The target is bacterial ADP-ribosylation/crystallin J1: MRHDSATTLLYRPVNQAELDLIAASGWLEFPPRLPEQPFFYPVLNEQYAAQIARDWNVPYYGVGYVLRFAVDADYADTFPVQNVGNREHNELWVPAEELAEFNRHIVGQIEVISIFNAE

The starting antibody Fv, numbered sequentially along each chain, is: VH: QVQLVQSGAEVKKPGASVKVSCKASGYTFTDYIINWVRQAPGQGLEWMGDIVGDNGITQYDKKFQGRVTMTRDTSISTAYMELSRLRSDDTAVYYCARQLLQDIPPHGMYVWGQGTTVTVSS VL: DIQMTQSPSFLSASVGDRVTITCRASQGDISNFAWYQQKPEKAPKRLIYAVSFLGSGVPSRFSGSGSGTEFTLTISSLQPEDFATYYCQQYDKGRWTFGQGTKLEIK

Predicted complex (target, then binder):
């Protein structure tokens, strides 16, 4: 999806552990991937991020957060978009080795926009 | 080398319980979810539930709720699946399969144990 | 609950053939679609994940595609070692669901 030429909004569902690392960075960076994880997966749709936070993060971690952040639009466009379900299930696939560079293209701070808790 | 090694075959009578073990090596056990999947003879794969290695949180498919218990012992990197009140249609191969806890969104199971055959017969 | 229906259930083909296996979901909330290969008396092997991404060490003759409720696995030039049963898999609402399987036999 293309926005204006300045920035693109992206979303990421995270657990408490990932959130704590992001907070420790001053809300500026996502943490490195584990050695067996070849990609970092921001998603393009807030509702998809919320679905994952609610349906995956809460059952496995007790809590789920939806983060929102802006990235340089031309840079974001260099990554393939992967649809993994219905129309709104779109992810960017950022190679793990490129995550350090990806973080440098984040504009402003990473924001928590939703919190889901176990019932 | 990443491996999941399961306990050996079991023969049980109806009404008994079975406990299958799945020992992990070659990775940090607490970073992963262990899934349990079974396959009856001539049938497809059926997800039973899973357990988080770190905190022990479990999720069970409703078909098995009330009969299945999944546990783990982090000191020996081993997950367990216990199925009680066995019936003849519980005859199956039982697999454990590993998934990264931080694989968000989740993308499936890529390391599997060799399977444990459980036969329930009188 | 989501049902995953594969077609065909059984397929017989020759070495060198192009084959396609289709998996259809009963609902549209499917995410994180995957394909598994299982040879007799062996554990399943993840072949395709995230609809179209090849698993580690998987030959390039395998490919996945699809969106919505319909997904396909294609083998572009069938090899003797591709004799196996193939399962689709999806994730929804905290659970994994497999298709019923497609048994592929080589003529």
């Amino acid at each position: 999806m293309r926005h204006d030429s300045a920035t693109t909004l992206l979303y990421r569902p995270v657990n408490q552990a990932e959130l704590d690392l992001i907070a420790a960075s001053g809300w500026l960076e996502f943490p490195p991937r584990l050695p067996e994880q070849p990609f970092f997966y921001p998603v393009l749709n807030e509702q998809y991020a919320a679905q994952i936070a609610r349906d995956w993060n809460v059952p496995y971690y007790g809590v789920g957060y939806v983060l929102r952040f802006a990235v340089d639009a031309d840079y974001a466009d260099t990554f393939p978009v992967q649809n993994v379900g219905n129309r709104e299930h779109n992810e960017l696939w950022v190679p793990a080795e490129e995550l350090a560079e990806f973080n440098r293209h984040i504009v402003g701070q990473i924001e928590v926009i939703s919190i889901f808790n176990a019932e | 080398q990443v491996q999941l090694v399961q306990s050996g075959a079991e023969v049980k009578k109806p009404g008994a319980s079975v406990k299958v073990s799945c020992k992990a090596s070659g990775y940090t056990f607490t970073d992963y979810i262990i899934n349990w999947v079974r396959q009856a003879p001539g049938q497809g794969l059926e997800w039973m539930g899973d357990i988080v290695g770190d905190n022990g949180i479990t999720q069970y498919d409703k078909k098995f709720q009330g009969r299945v218990t999944m546990t783990r012992d982090t000191s020996i990197s081993t997950a367990y699946m216990e199925l009680s009140r066995l019936r003849s249609d519980d005859t199956a191969v039982y697999y454990c399969a590993r998934q990264l806890l931080q694989d968000i969104p989740p993308h499936g199971m890529y390391v599997w144990g060799q399977g444990t055959t459980v036969t329930v017969s009188s | 609950d989501i049902q995953m229906t594969q077609s065909p259930s059984f397929l017989s083909a020759s070495v060198g053939d192009r084959v396609t296996i289709t998996c259809r979901a009963s609902q549209g909330d499917i995410s994180n679609f995957a394909w598994y290969q299982q040879k007799p008396e062996k554990a399943p092997k993840r072949l395709i994940y995230a609809v179209s991404f090849l698993g580690s060490g998987v030959p390039s003759r395998f490919s996945g595609s699809g969106s919505g409720t319909e997904f396909t696995l294609t083998i572009s030039s069938l090899q003797p070692e591709d004799f196996a049963t193939y399962y689709c898999q999806q994730y929804d609402k905290g659970r994994w669901t497999f298709g019923q399987g497609t048994k592929l036999e080589i003529k």

All structures and binding effects here are model predictions, not experimental measurements.

Does P to R at VH position 106 weaken or strengthen the predicted grip on the target? It strengthens it. This CDR-H3 proline rests against target W56, whereas arginine lies along target Y41 and forms a salt bridge with E91. Pairing opposite charges probably helps, and this design becomes the running best.

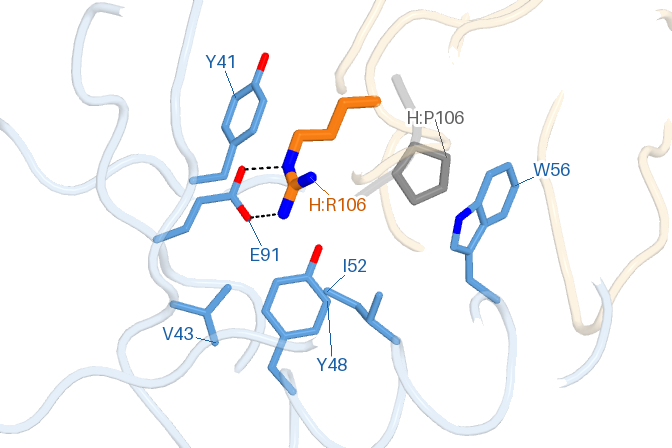
VH P to R at 106 (old gray, new orange), with target Y41, W56 and E91 (blue). Throughout, dashed lines are the polar contacts of just the one model drawn; the text goes by what most predictions agree on, which may be fewer bonds.

Where do L to M at VH position 101 and I to G at 104 land relative to the running best? Above it, in the prediction. Methionine keeps the contacts with target Y61 and adds a backbone hydrogen bond to W56, which glycine only grazes. Glycine may relieve crowding, but neither replacement can claim sole credit. Both carry forward.

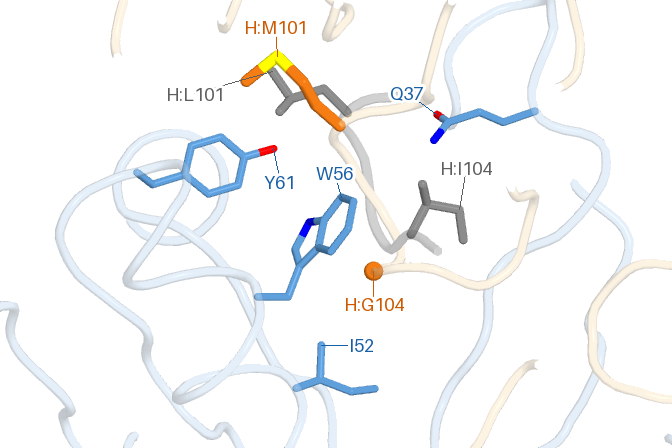
VH L to M at 101 and I to G at 104, with target W56 and Y61.

Do Q to S at VH position 102 and D to W at 103 weaken or strengthen the modelled association? They weaken it greatly. Serine loses a hydrogen bond to target Q37. Tryptophan packs broadly but forfeits aspartate's salt bridges to target R12 and R33, suggesting that bulk cannot substitute for charge here. Neither is kept.

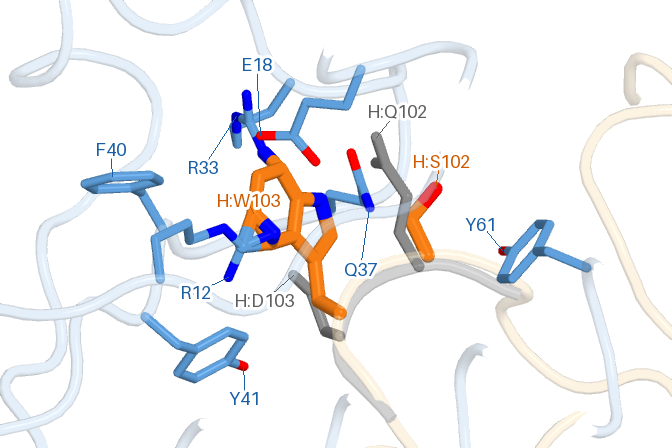
VH Q to S at 102 and D to W at 103, with target R12, R33 and Q37.

Do F to T at VL position 53 and K to N at 93 make predicted binding less effective? Yes. In CDR-L2, threonine still meets target W93 but no longer reaches Q82. In CDR-L3, asparagine loses lysine's contact with the acidic target D55. Either loss could matter, and both replacements are dropped.

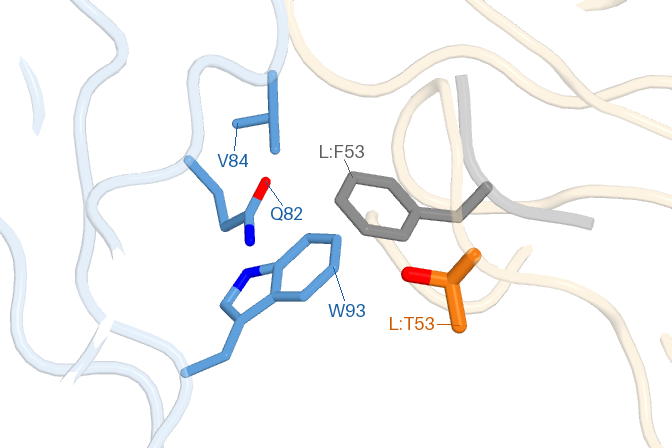
VL F to T at 53, with target Q82 and W93.

Imagine the running best with Y to L at VL position 91 and K to N at 93. How would its predicted affinity compare? It is lower. Tyrosine hydrogen-bonds to the target D55 backbone and nestles against D55, W56 and Y60. Leucine, lacking ring and hydroxyl, retains only W56, while asparagine scarcely reaches D55. The pair is discarded.

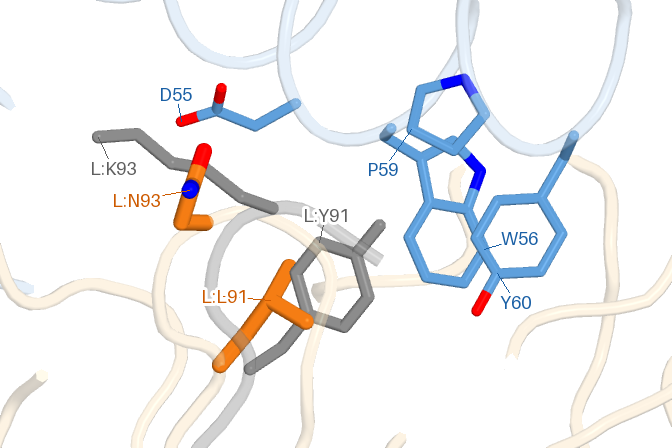
VL Y to L at 91 and K to N at 93, with target D55, W56 and Y60.

Can you tell whether M to S at VH position 101 loosens or tightens the computed grip? Neither, it is essentially unchanged. Serine only brushes target W56 and Y61, but VH V52 gains contact with Y61, perhaps compensating. Methionine stays, though it appears dispensable.

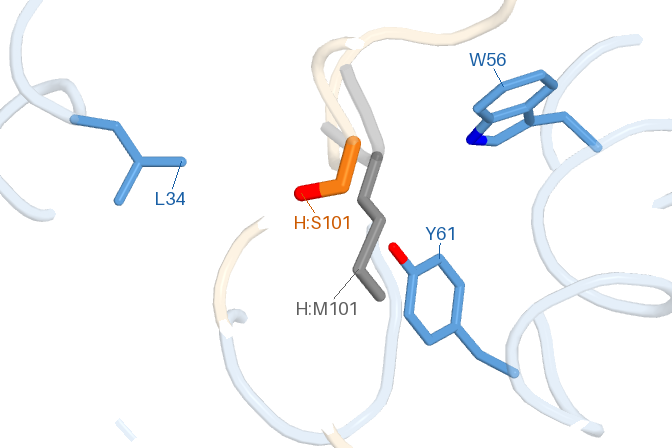
VH M to S at 101, with target W56 and Y61.

Where does the prediction place a design with D to M at VH position 103 and R to I at 106? Far below the running best. Salt bridges to target R12, R33 and E91 vanish, and both hydrophobic side chains sit near target W56 instead. Lost charge pairing is the likely cause, and the charged residues stay.

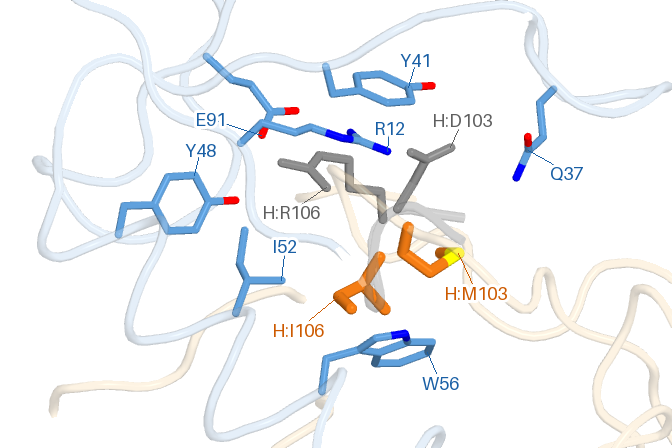
VH D to M at 103 and R to I at 106, with target R12, W56 and E91.

Does A to F at VL position 50 strengthen or weaken the predicted association? It weakens it sharply. Alanine fits against target W93, while phenylalanine meets V84 instead, and hydrogen bonds to target Y41 and Q51 disappear elsewhere. The ring may be too large for this spot. Alanine remains.

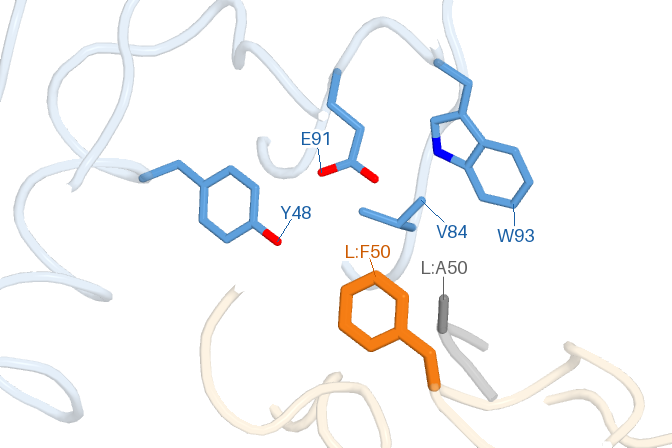
VL A to F at 50, with target V84 and W93.

Do G to I at VH position 104 and R to I at 106 render the modelled binder less effective? Yes, much less. The isoleucines find hydrophobic contacts among target Y41, I52 and W93, but the salt bridge to E91 goes. Lost charge and added bulk may both contribute. Neither replacement survives.

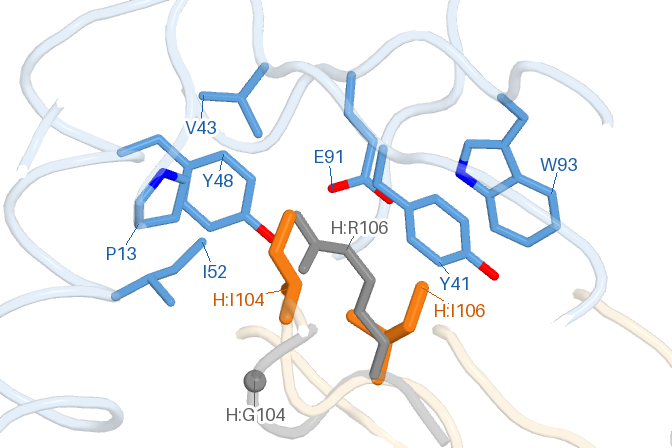
VH G to I at 104 and R to I at 106, with target Y41, I52 and E91.

Suppose the only replacement is G to N at VH position 104. What affinity is expected? Lower than that of the running best. Asparagine presses against target I52 and W56, while VH M101 loses its hydrogen bond to W56 and VL W96 loses its packing there. A side chain here seems to disturb its neighbours, and glycine is retained.

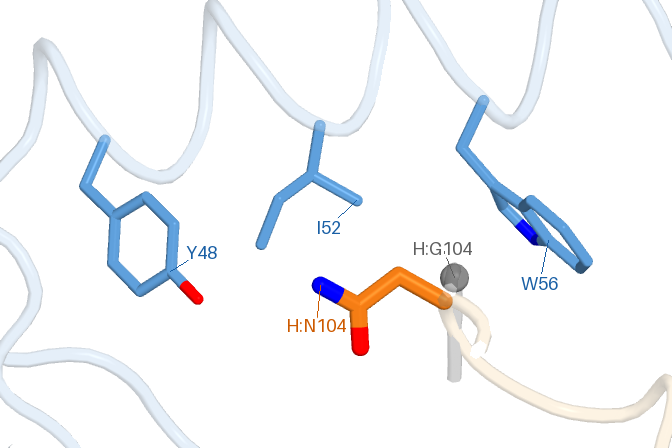
VH G to N at 104, with target I52 and W56.

Would you say H to V at VH position 107 and G to Q at VL position 94 weaken or strengthen the predicted grip? It stays about the same. Valine trades a hydrogen bond with target Y41 for packing against P38, and glutamine reaches target W56. The binder shifts, with gains and losses apparently balancing. Neither is adopted.

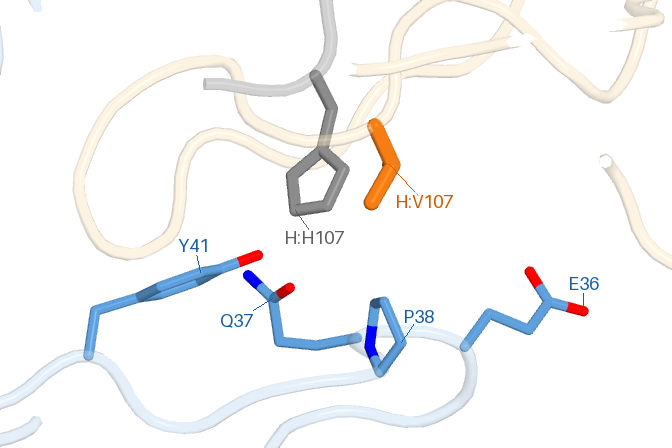
VH H to V at 107, with target P38 and Y41.

Where do D to S at VL position 29 and G to Y at 94 land? Far below the running best, as computed. In CDR-L1, serine gives up hydrogen bonds to target Q51 and N86. Tyrosine gains contacts with target D55, W56, P59 and Y60, yet VH I33 and Q99 lose theirs with W56, possibly through crowding. Both replacements are set aside.

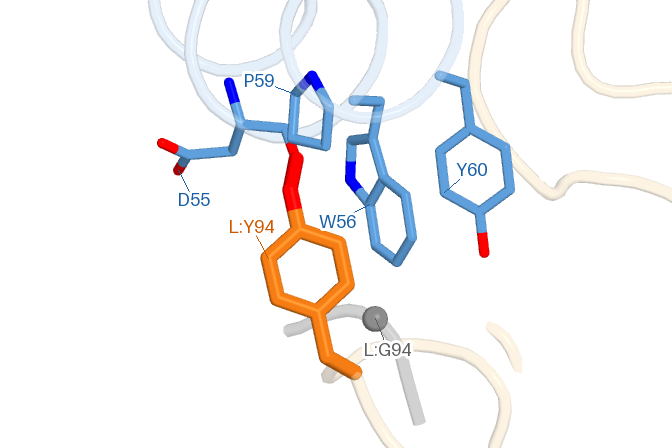
VL G to Y at 94, the old binder overlaid on the new pose, with target D55, W56 and Y60.

Do Y to F at VH position 32 and Q to V at 99 make predicted binding less effective? No, more effective. In CDR-H1, phenylalanine exchanges a hydrogen bond to target E36 for packing, and valine largely withdraws from target W56. These contacts do not explain the gain, though new ones from VH Q102 to target R33 and L34 might. Both replacements join the running best.

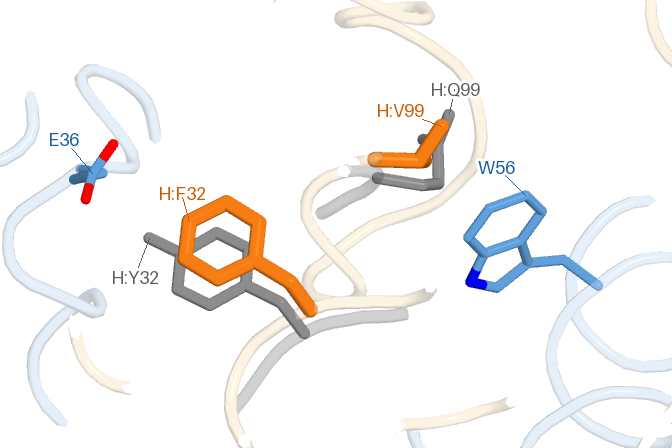
VH Y to F at 32 and Q to V at 99, with target E36 and W56.

Picture that design with Q to M at VH position 102. How does the modelled affinity compare? It is lower. Glutamine hydrogen-bonds to the target L34 backbone and touches R33, L34 and Q37. Methionine keeps only packing against Q37, and VH R98 loses its salt bridge to target E36. Glutamine, whose amide probably anchors the loop, stays.

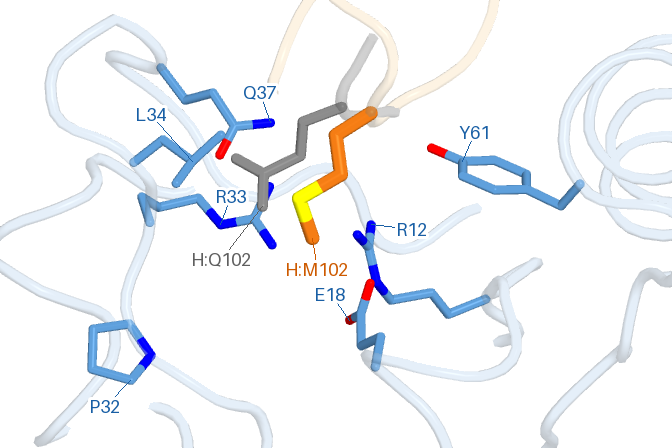
VH Q to M at 102, with target R33, L34 and Q37.

Does I to G at VL position 30 tighten or loosen the predicted grip? It loosens it. This residue's backbone hydrogen bond moves from target H89 to N86, and VH Q102 loses contacts with target R33 and L34. Glycine's flexibility may let CDR-L1 settle differently. Isoleucine is kept.

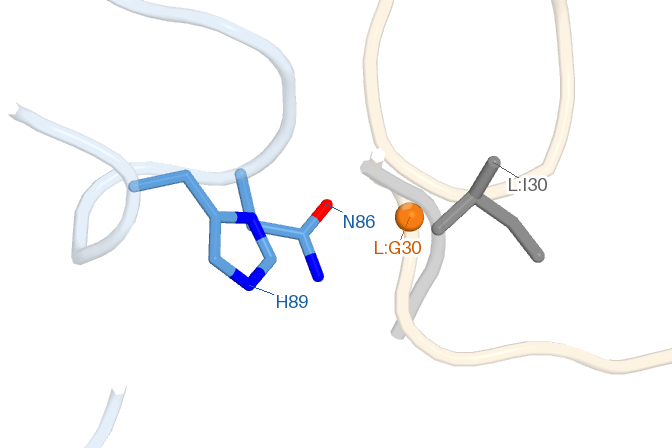
VL I to G at 30, with target N86 and H89.

The best design overall, predicted to bind far better than the start, carries VH F32, V99, M101, G104 and R106: VH: QVQLVQSGAEVKKPGASVKVSCKASGYTFTDFIINWVRQAPGQGLEWMGDIVGDNGITQYDKKFQGRVTMTRDTSISTAYMELSRLRSDDTAVYYCARVLMQDGPRHGMYVWGQGTTVTVSS VL: DIQMTQSPSFLSASVGDRVTITCRASQGDISNFAWYQQKPEKAPKRLIYAVSFLGSGVPSRFSGSGSGTEFTLTISSLQPEDFATYYCQQYDKGRWTFGQGTKLEIK

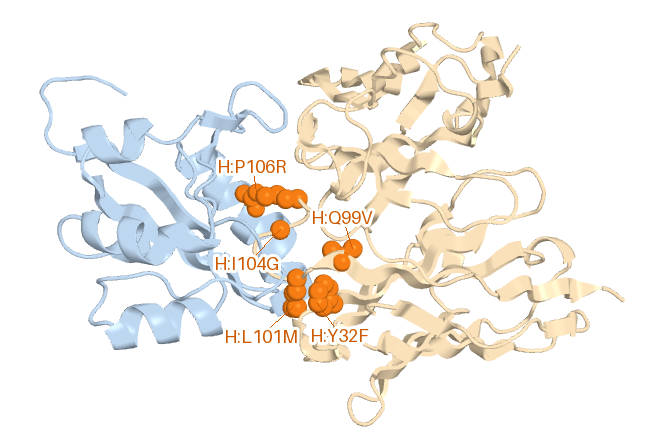
The final complex, with target pale blue, binder pale orange and replaced side chains as orange spheres.

What, then, does this target want? The predictions favor a CDR-H3 with matching charges and hydrogen bonds: aspartate at VH 103 facing target R12 and R33, arginine at VH 106 facing E91, and glutamine at VH 102 reaching the L34 backbone. They favor small residues at VH 104 and VL 50, isoleucine over glycine at VL 30, and VH F32 and V99 together. Aromatics also appear useful at VL 91, beside target W56 and Y60, and at VL 53, beside target W93, although that evidence comes from paired replacements. VH 101 is more forgiving.

The predictions disfavor trading salt bridges for hydrophobic bulk, or enlarging the small residues at VH 104 and VL 50, where new contacts come at the expense of existing ones.